Shaping a minibinder against a Photobacterium outer membrane beta-barrel

The site on this outer membrane beta-barrel protein from Photobacterium posed a problem of mixed chemistry. Greasy and aromatic side chains, which favor burial, lay among polar and acidic groups, which are costly to strip of water unless they find a partner. A 72-residue minibinder had to accommodate both, using its second helix and a few residues from its first.

Target sequence: MKSIVILSAACFMASAPAFAETSSPAETVSSNKTYFYGGIGTIGLTMKDKPDAITEDITPNLSLGLGHEFSEYIALETFISFSSTEYSNEWNPFDNTKIDLSLSQIGVSVVPSTGELGNSGIKLYARLNASIVSADAEVSGSSLNGYTLNSSDTGAMLDGGVGIQWNINDNFMIRGEYLTNLADSSLDDFSDYFDYQGAQIAVGYRF

Starting binder: SLAELLEKRAAALKARMQAIADLVYANADKISPETRKKLKKELFKVQVEYLKTMGELKLEYDIAKEEEEAAN

Computed backbone of the complex, before any changes:
């Protein structure tokens, strides 16, 4: 009840004047409080306790999001994200096992922040994400006698982290953030062996 | 030795993977869809453990090689 009410109240409060009427968003703040962003980085399923000899090959992740600033200090966002990582045993050319992991997610975020530091256009922020995720694994190699295992699962994820945002001008912003899982996901098989973590840079535009 | 232990573990994991894969793919008509799903999840777990074991084994081979070179 409380979490559902808070999310519903956040949507309802997006139209409420209390957040939109926090006194004078200073001269450097856009009058538009809705924004979108796109990000690229290294976020993805990361093998726990990976031996050095195992090759990790990260396909840059992609994220897209839409957000609304309820005040200088808090925003809510909805986002989608895609990530892919490959792990392989390349040192042994005769017995090479590969695991390809892909993660697709759709979620919501709470983004509290310090507000602008000293009129610099820079603010520090935290992020809490809750998402529905689809994980896909493809496993291959001589250990499977020519078979390719395809396995998928759907679940929920809680991740979060910290970041820095630079408001270049009233419309454009750049973010850098680091994210990590905050709890084991409901993808039990994946959470036993993999964390979800990494860094991302994003560019955003306020309407 | 640690290398011998890891070699035995890798061999056991490989044997288990092959047995599960044969059941999941070659004998799919003899098991329920629920059992097949469970076996696919187990196969994934064993594959991750195998990959990690092989990575650890490489480290042990490198250590042994360096120790031999230092002794000469």
């Amino acid at each position: 009840m409380k979490s559902i009410v808070i999310l519903s109240a956040a949507c309802f409060m997006a139209s409420a004047p209390a957040f939109a009427e926090t006194s004078s968003p200073a001269e450097t703040v856009s009058s538009n409080k809705t924004y979108f962003y796109g990000g690229i980085g290294t976020i993805g399923l990361t093998m726990k306790d990976k031996p050095d000899a195992i090759t990790e090959d990260i396909t840059p992740n992609l994220s897209l999001g839409l957000g609304h600033e309820f005040s200088e200090y808090i925003a809510l966002e909805t986002f989608i994200s895609f990530s892919s990582t490959e792990y392989s045993n390349e040192w042994n050319p005769f017995d090479n096992t590969k695991i390809d992991l892909s993660l697709s997610q759709i979620g919501v975020s709470v983004v509290p922040s310090t507000g602008e530091l000293g009129n610099s256009g820079i603010k520090l922020y935290a992020r809490l994400n809750a998402s529905i995720v689809s994980a896909d694994a493809e496993v291959s190699g001589s250990s499977l006698n020519g078979y390719t295992l395809n396995s998928s699962d759907t679940g929920a994820m809680l991740d979060g982290g910290v970041g820095i945002q630079w408001n270049i001008n009233d419309n454009f912003m750049i973010r850098g953030e680091y994210l990590t899982n905050l709890a084991d996901s409901s993808l039990d098989d994946f959470s036993d062996y993999f964390d979800y973590q990494g860094a991302q840079i994003a560019v955003g535009y306020r309407f | 030795s640690l290398a011998e232990l890891l070699e035995k573990r890798a061999a056991a994991l490989k044997a288990r993977m092959q047995a599960i894969a044969d059941l999941v793919y070659a004998n799919a008509d003899k098991i329920s869809p629920e059992t097949r799903k469970k076996l696919k999840k187990e196969l994934f777990k064993v594959q991750v453990e195998y990959l990690k074991t092989m990575g650890e084994l490489k480290l042990e081979y490198d250590i042994a090689k360096e120790e031999e070179e230092a002794a000469n």

All structures and binding outcomes here were computational predictions, and none was measured. Each round made one swap in the incumbent, the best design up to that point, and was judged against it.

Round 1 tried E49D in the second helix, where the binder's Glu49 lay against the target's Tyr193 and hydrogen-bonded to it. In the prediction, the swap seemed inconsequential for binding, and the incumbent stayed. Asp49 kept both interactions, so a shorter acid could apparently still reach the tyrosine.

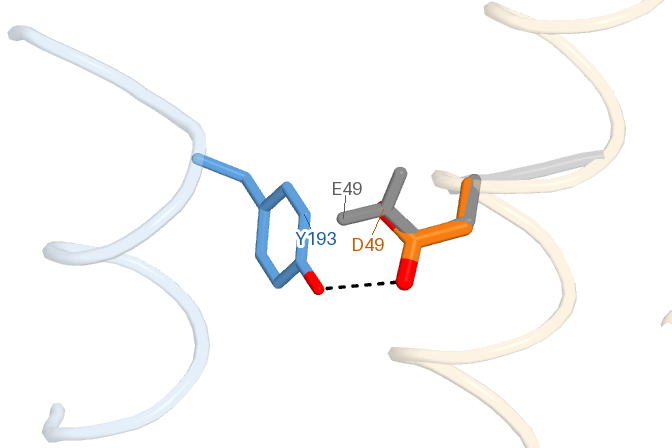
E49D beside the target's Tyr193, with the old side chain gray, the new one orange and target residues blue. Each close-up shows one of several predicted models, with close polar atoms joined by dashes; only those that persist from model to model count as bonds in the text.

Round 2 made K14G in the first helix, removing a lysine that rested against the target's loop residue Ser143. The short version was likely no change in binding, and the swap was dropped. Gly14 had no lasting contact with the target, which suggested that leaning on Ser143 had been worth little.

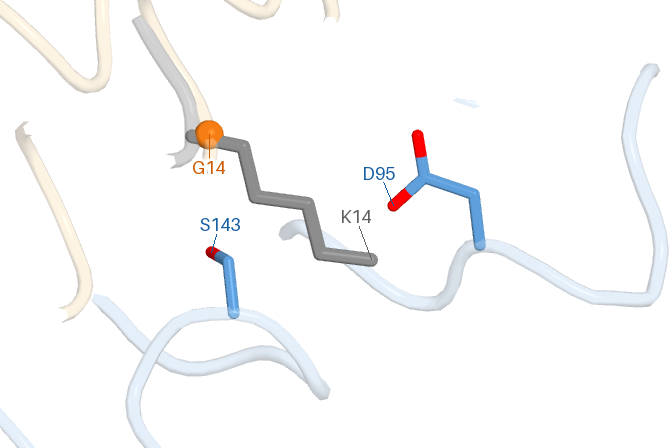
K14G with the target's Asp95 and Ser143.

Round 3 introduced E56Y in the second helix, where Glu56 only grazed the target's Pro51. Carrying it, the binder was expected to attach about as firmly, so Glu56 remained. Tyr56 lay against Pro51 and hydrogen-bonded to the backbone of the target's Asp49. Such contacts on a loop may only have repaid the cost of displacing water.

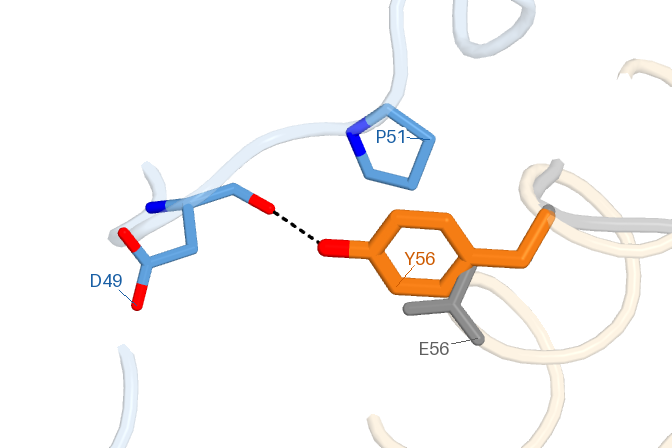
E56Y with the target's Asp49 and Pro51.

Round 4 tested Y25F in the first helix. Tyr25 sat against the target's Tyr147 and Leu149, with a hydrogen bond to the backbone of Thr148. With this swap the predicted affinity rose, and the design became the incumbent. Phe25 gave up the hydrogen bond but lay against Tyr147, Thr148 and Leu149. Without a hydroxyl to position, the ring may have settled more closely onto this largely nonpolar loop.

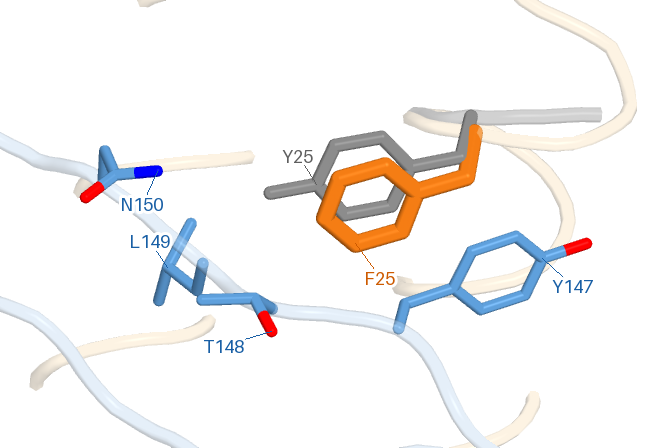
Y25F with the target's Tyr147, Thr148, Leu149 and Asn150.

Round 5 brought V48R to the middle of the second helix, where Val48 nestled among the target's Ile99, Tyr193 and Phe194. The swap appeared strongly unfavorable to modelled binding and was discarded. Arg48 retained only Tyr193. The binder's Glu49 lost its hold on that tyrosine, and its Gln47 lost a hydrogen bond to the target's Ser143. A long, charged side chain probably could not occupy this hydrophobic recess without disturbing its neighbors.

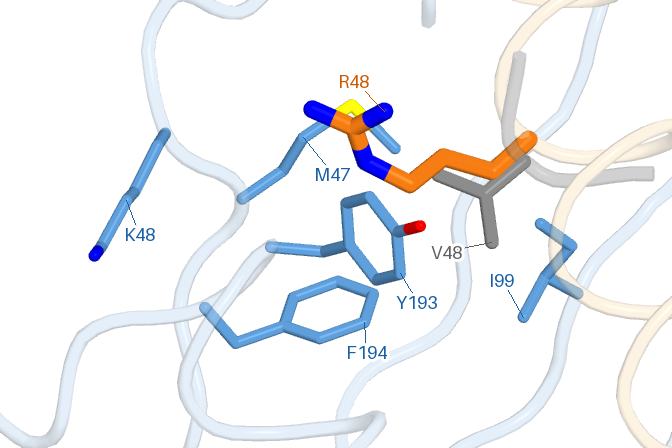
V48R with the target's Ile99, Tyr193 and Phe194 among the surrounding residues.

Round 6 made Q18N in the first helix, where Gln18 touched and hydrogen-bonded to the target's loop residue Asn145. The verdict was likely better binding, and this design, now carrying Y25F/Q18N, took over as incumbent. Asn18 kept the hydrogen bond with less surrounding contact. A shorter amide has less flexibility to lose on binding, which might have helped, though the contacts alone did not explain the gain.

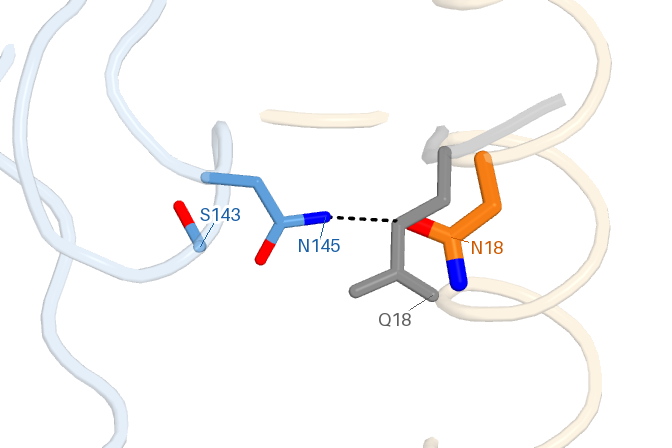
Q18N with the target's Ser143 and Asn145.

Round 7 tried K40H in the second helix, where Lys40 lay along the target's Leu149. The resulting binder was predicted to hold less firmly and was set aside. His40 still met Leu149 and added a hydrogen bond to the backbone of the target's Asn150. Elsewhere, however, the incumbent's salt bridge from binder Lys14 to target Asp95 disappeared, as did the bond from binder Gln47 to target Ser143. The rigid ring may have shifted how the binder sat.

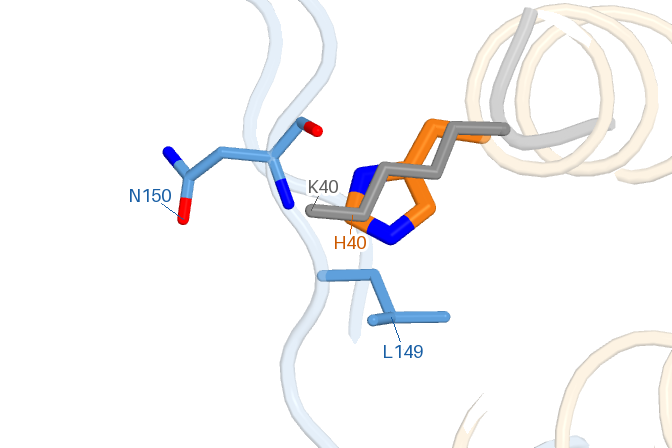
K40H with the target's Leu149 and Asn150.

Round 8 tested F44M. Phe44, in the second helix, filled a hydrophobic patch formed by the target's Leu101, Ala137, Val139 and Phe190. Computed affinity fell, so the phenylalanine stayed. Met44 kept much of the patch but lost Leu101 and met the acidic Asp189, while the binder's Lys14 salt bridge and Gln47 hydrogen bond gave way. A thin, flexible chain seemed a poor substitute for a broad ring, although both were nonpolar.

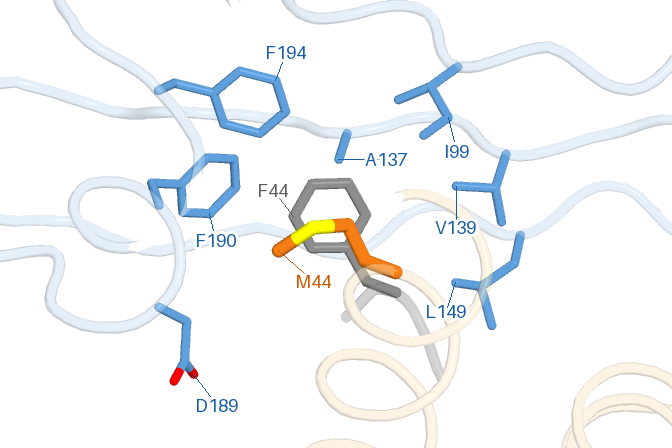
F44M with the target's Ala137, Val139, Asp189 and Phe190 among the surrounding residues.

Round 9 applied E49M to the glutamate that touched and hydrogen-bonded to the target's Tyr193. This seemed to make no difference to predicted binding and was not kept. Met49 lay against the ring without a hydrogen bond. Together with the aspartate result, this implied that neither the charge nor the bond was essential here.

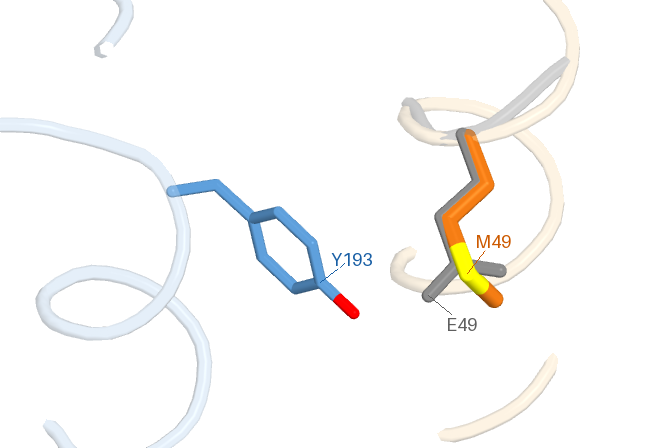
E49M beside the target's Tyr193.

Round 10 made K41D in the second helix, where Lys41 brushed the target's Ser151, Ser152, Asp153 and Asp189. In short, binding was likely unchanged, and the incumbent stood. Asp41 came up against Asp189, placing like charges together. Water at this edge of the interface may have screened the repulsion.

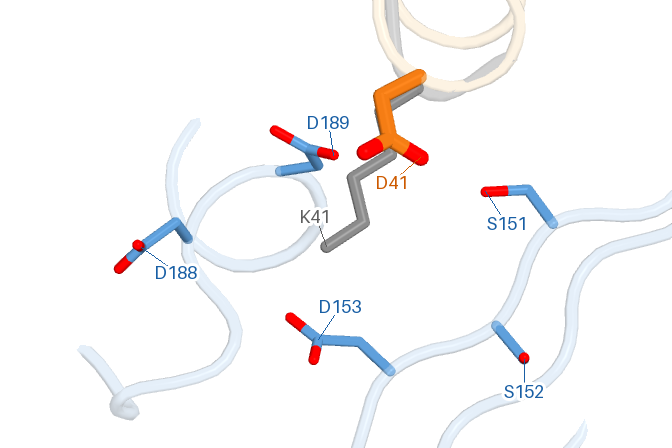
K41D with the target's Ser151, Ser152, Asp153, Asp188 and Asp189.

Round 11 introduced Q47Y in the second helix. Gln47 sat against the target's Val139 and Leu144 and hydrogen-bonded to Ser143. With the tyrosine, the binder was expected to attach less firmly, and the swap was rejected. Tyr47 kept those neighbors and bonded to the backbone of Ser143, but the binder's Leu43, Leu51 and Leu59 lost touch with the target's Leu144, Thr97 and Ala53, respectively. The bulkier ring probably propped the helix away from the surface.

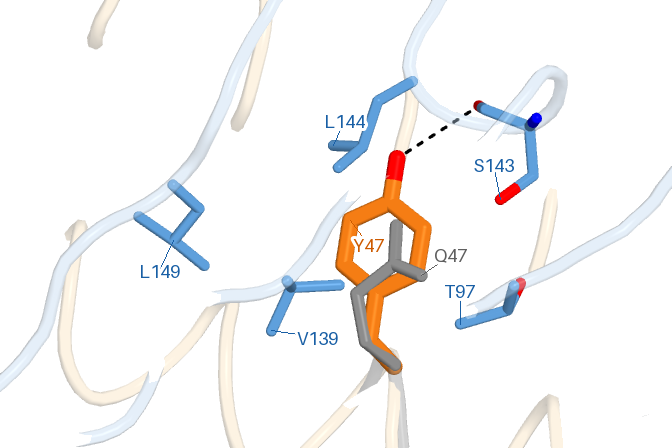
Q47Y with the target's Val139, Ser143 and Leu144 among the surrounding residues.

Round 12 tried L51F. Leu51, in the second helix, occupied a pocket lined by the target's Ile54, Tyr87, Ser88, Asn89, Thr97 and Ile99. Predicted affinity held steady, and leucine was retained. Phe51 kept that lining and also reached the target's Met47, but the binder's Phe44 lost contact with Leu101, and its Val48 with Ile99 and Phe194. Gains in one pocket were apparently offset next door.

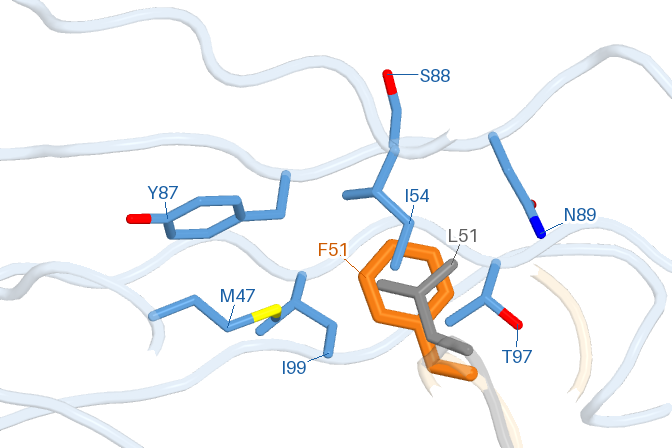
L51F with the target's Met47, Ile54, Tyr87, Ser88, Asn89, Thr97 and Ile99.

Round 13 tested A26E in the first helix, where Ala26 just reached the target's Tyr147. The swap looked neutral for modelled binding and was not carried forward. Glu26 lay against the tyrosine and hydrogen-bonded to it, but a bond at the rim probably offered little that water had not already supplied.

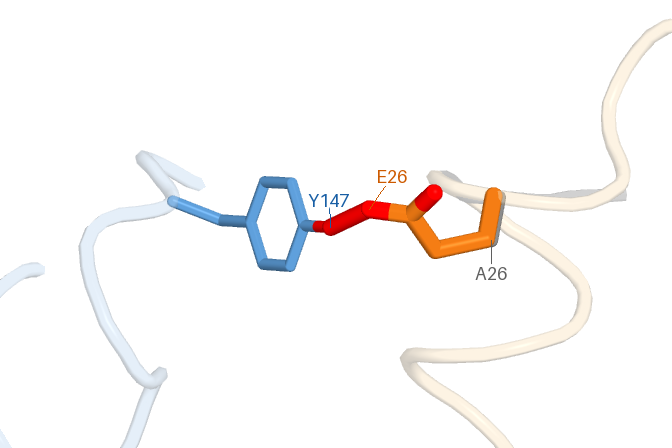
A26E beside the target's Tyr147.

Round 14 made M54I in the second helix, where Met54 skimmed the target's Asn89, Trp91 and Asp95. The upshot was likely no change in binding, leaving the incumbent in place. Ile54 of the binder settled against Asn89, while its Leu51 lost the target's Ser88, which looked like an even trade.

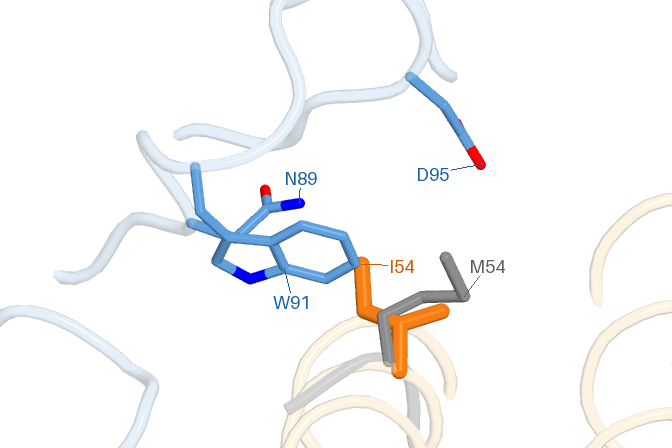
M54I with the target's Asn89, Trp91 and Asp95.

Round 15 applied L51K to the leucine enclosed by the target's Ile54, Ile99 and the strand residues around them. This binder was predicted to grip less firmly and was dropped. Lys51 kept contact with Ile54, Tyr87 and Ile99 and hydrogen-bonded to Asn89 and the backbone of Thr97, but the binder's Val48 lost Ile99 and its Lys14 salt bridge broke. Since phenylalanine had been tolerated, the likelier problem was partly burying a charge, a cost those hydrogen bonds did not appear to cover.

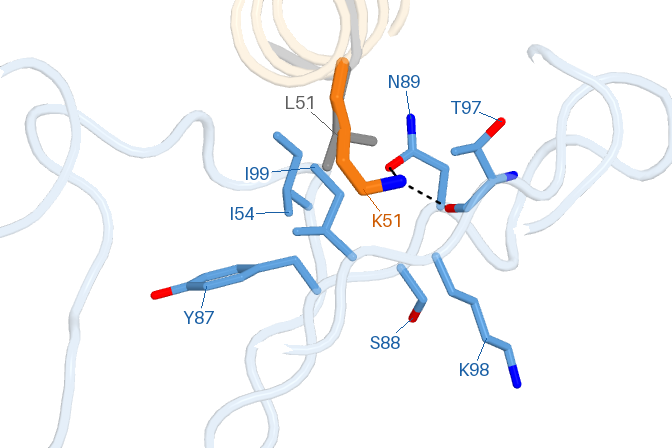
L51K with the target's Ile54, Tyr87, Asn89, Thr97 and Ile99 among the surrounding residues.

Round 16 introduced K40D, replacing the lysine that lay along the target's Leu149. Computed affinity dropped, and Lys40 stayed. Asp40 made only glancing contact with the target's Leu149, Asn150 and Ser151. The binder's Phe25 slipped off Thr148 and Leu149, and its Lys14 salt bridge was lost. Histidine had also loosened Phe25 from Thr148, so lysine's long, flexible stem, and perhaps its charge, may have helped seat the binder on this loop.

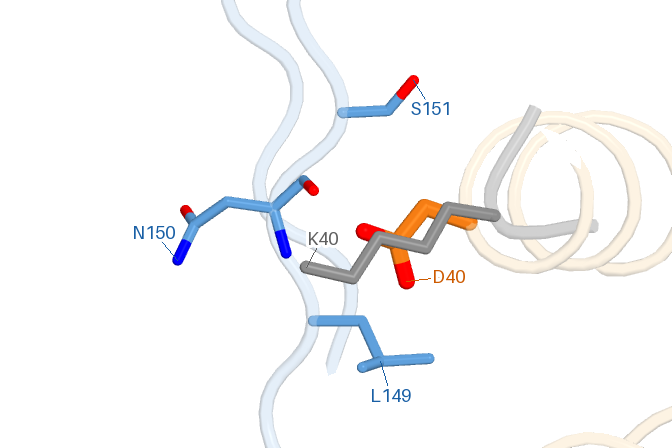
K40D with the target's Leu149, Asn150 and Ser151.

Round 17 tried F25Y, restoring the hydroxyl to the ring that lay against the target's Tyr147, Thr148 and Leu149. The reversal seemed to matter little for predicted binding, and Phe25 was retained. Tyr25 regained its hydrogen bond to the Thr148 backbone but otherwise rested only on Tyr147. This tempered the result of round 4: phenylalanine's advantage may have been small, or may have depended on position 18, which had changed in between.

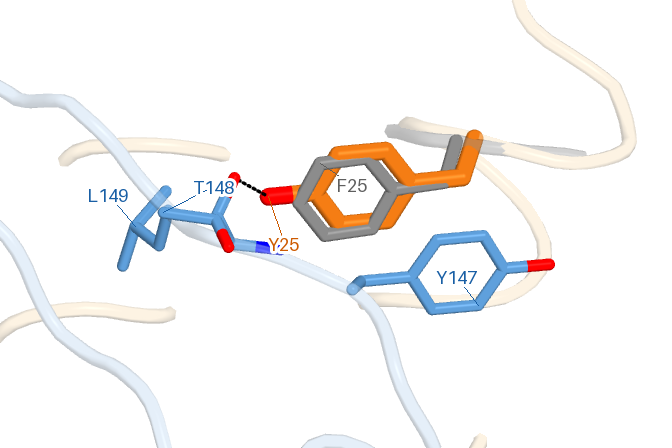
F25Y with the target's Tyr147, Thr148 and Leu149.

Round 18 tested K41Q at the lysine that brushed the target's Ser151, Ser152, Asp153 and Asp189. Binding was likely the same, and the incumbent remained. Gln41 rested against Asp189. With positive, negative and neutral side chains all faring alike, this position appeared indifferent to charge.

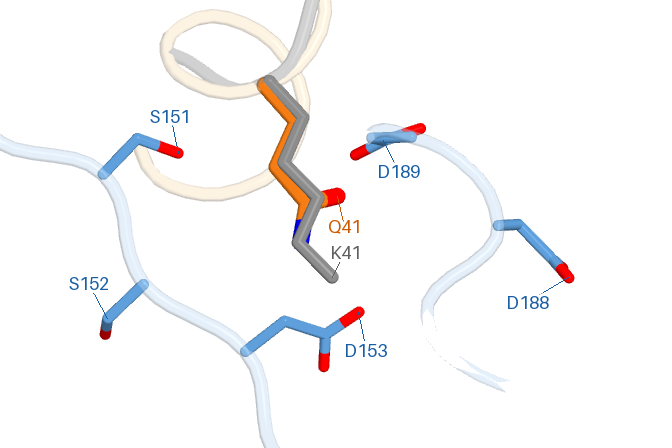
K41Q with the target's Ser151, Ser152, Asp153, Asp188 and Asp189.

The best design overall carried Y25F/Q18N. It was predicted to bind far better than the starting design, and its interface was modelled with confidence.

Final binder: SLAELLEKRAAALKARMNAIADLVFANADKISPETRKKLKKELFKVQVEYLKTMGELKLEYDIAKEEEEAAN

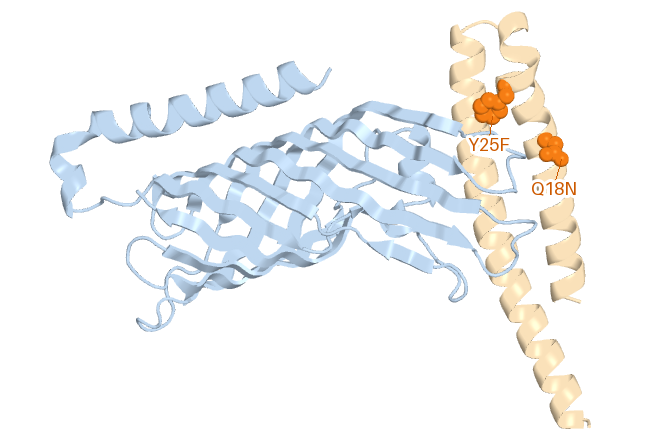
The final complex, with the target pale blue, the binder pale orange and the side chains that differ from the start as orange spheres.

For this target, the predictions favored a hydrophobic stripe along the binder's second helix. That meant an aromatic ring at position 44 against the target's Leu101, Ala137, Val139 and Phe190, a compact nonpolar residue such as valine at 48 against Ile99, Tyr193 and Phe194, and leucine or phenylalanine at 51 in the pocket by Ile54 and Tyr87. Beside the stripe, glutamine was preferred to tyrosine at 47, near the target's Ser143, and lysine to histidine or aspartate at 40, over Leu149.

On the first helix, the predictions favored asparagine at 18, facing the target's Asn145, and an aromatic ring at 25, with a tentative edge for phenylalanine. Binder positions 26, 41, 49, 54 and 56 tolerated the swaps tried. So did 14, though it was tested only before its salt bridge to the target's Asp95 appeared, and several designs predicted to be weaker lost that bridge.

The main things the predictions argued against were positive charge in the hydrophobic pockets, above all at 48, a thinner side chain at 44 and extra bulk at 47. They also gave little reason to chase new hydrogen bonds, which brought no gain at the rim and did not make up for disturbed packing nearer the center.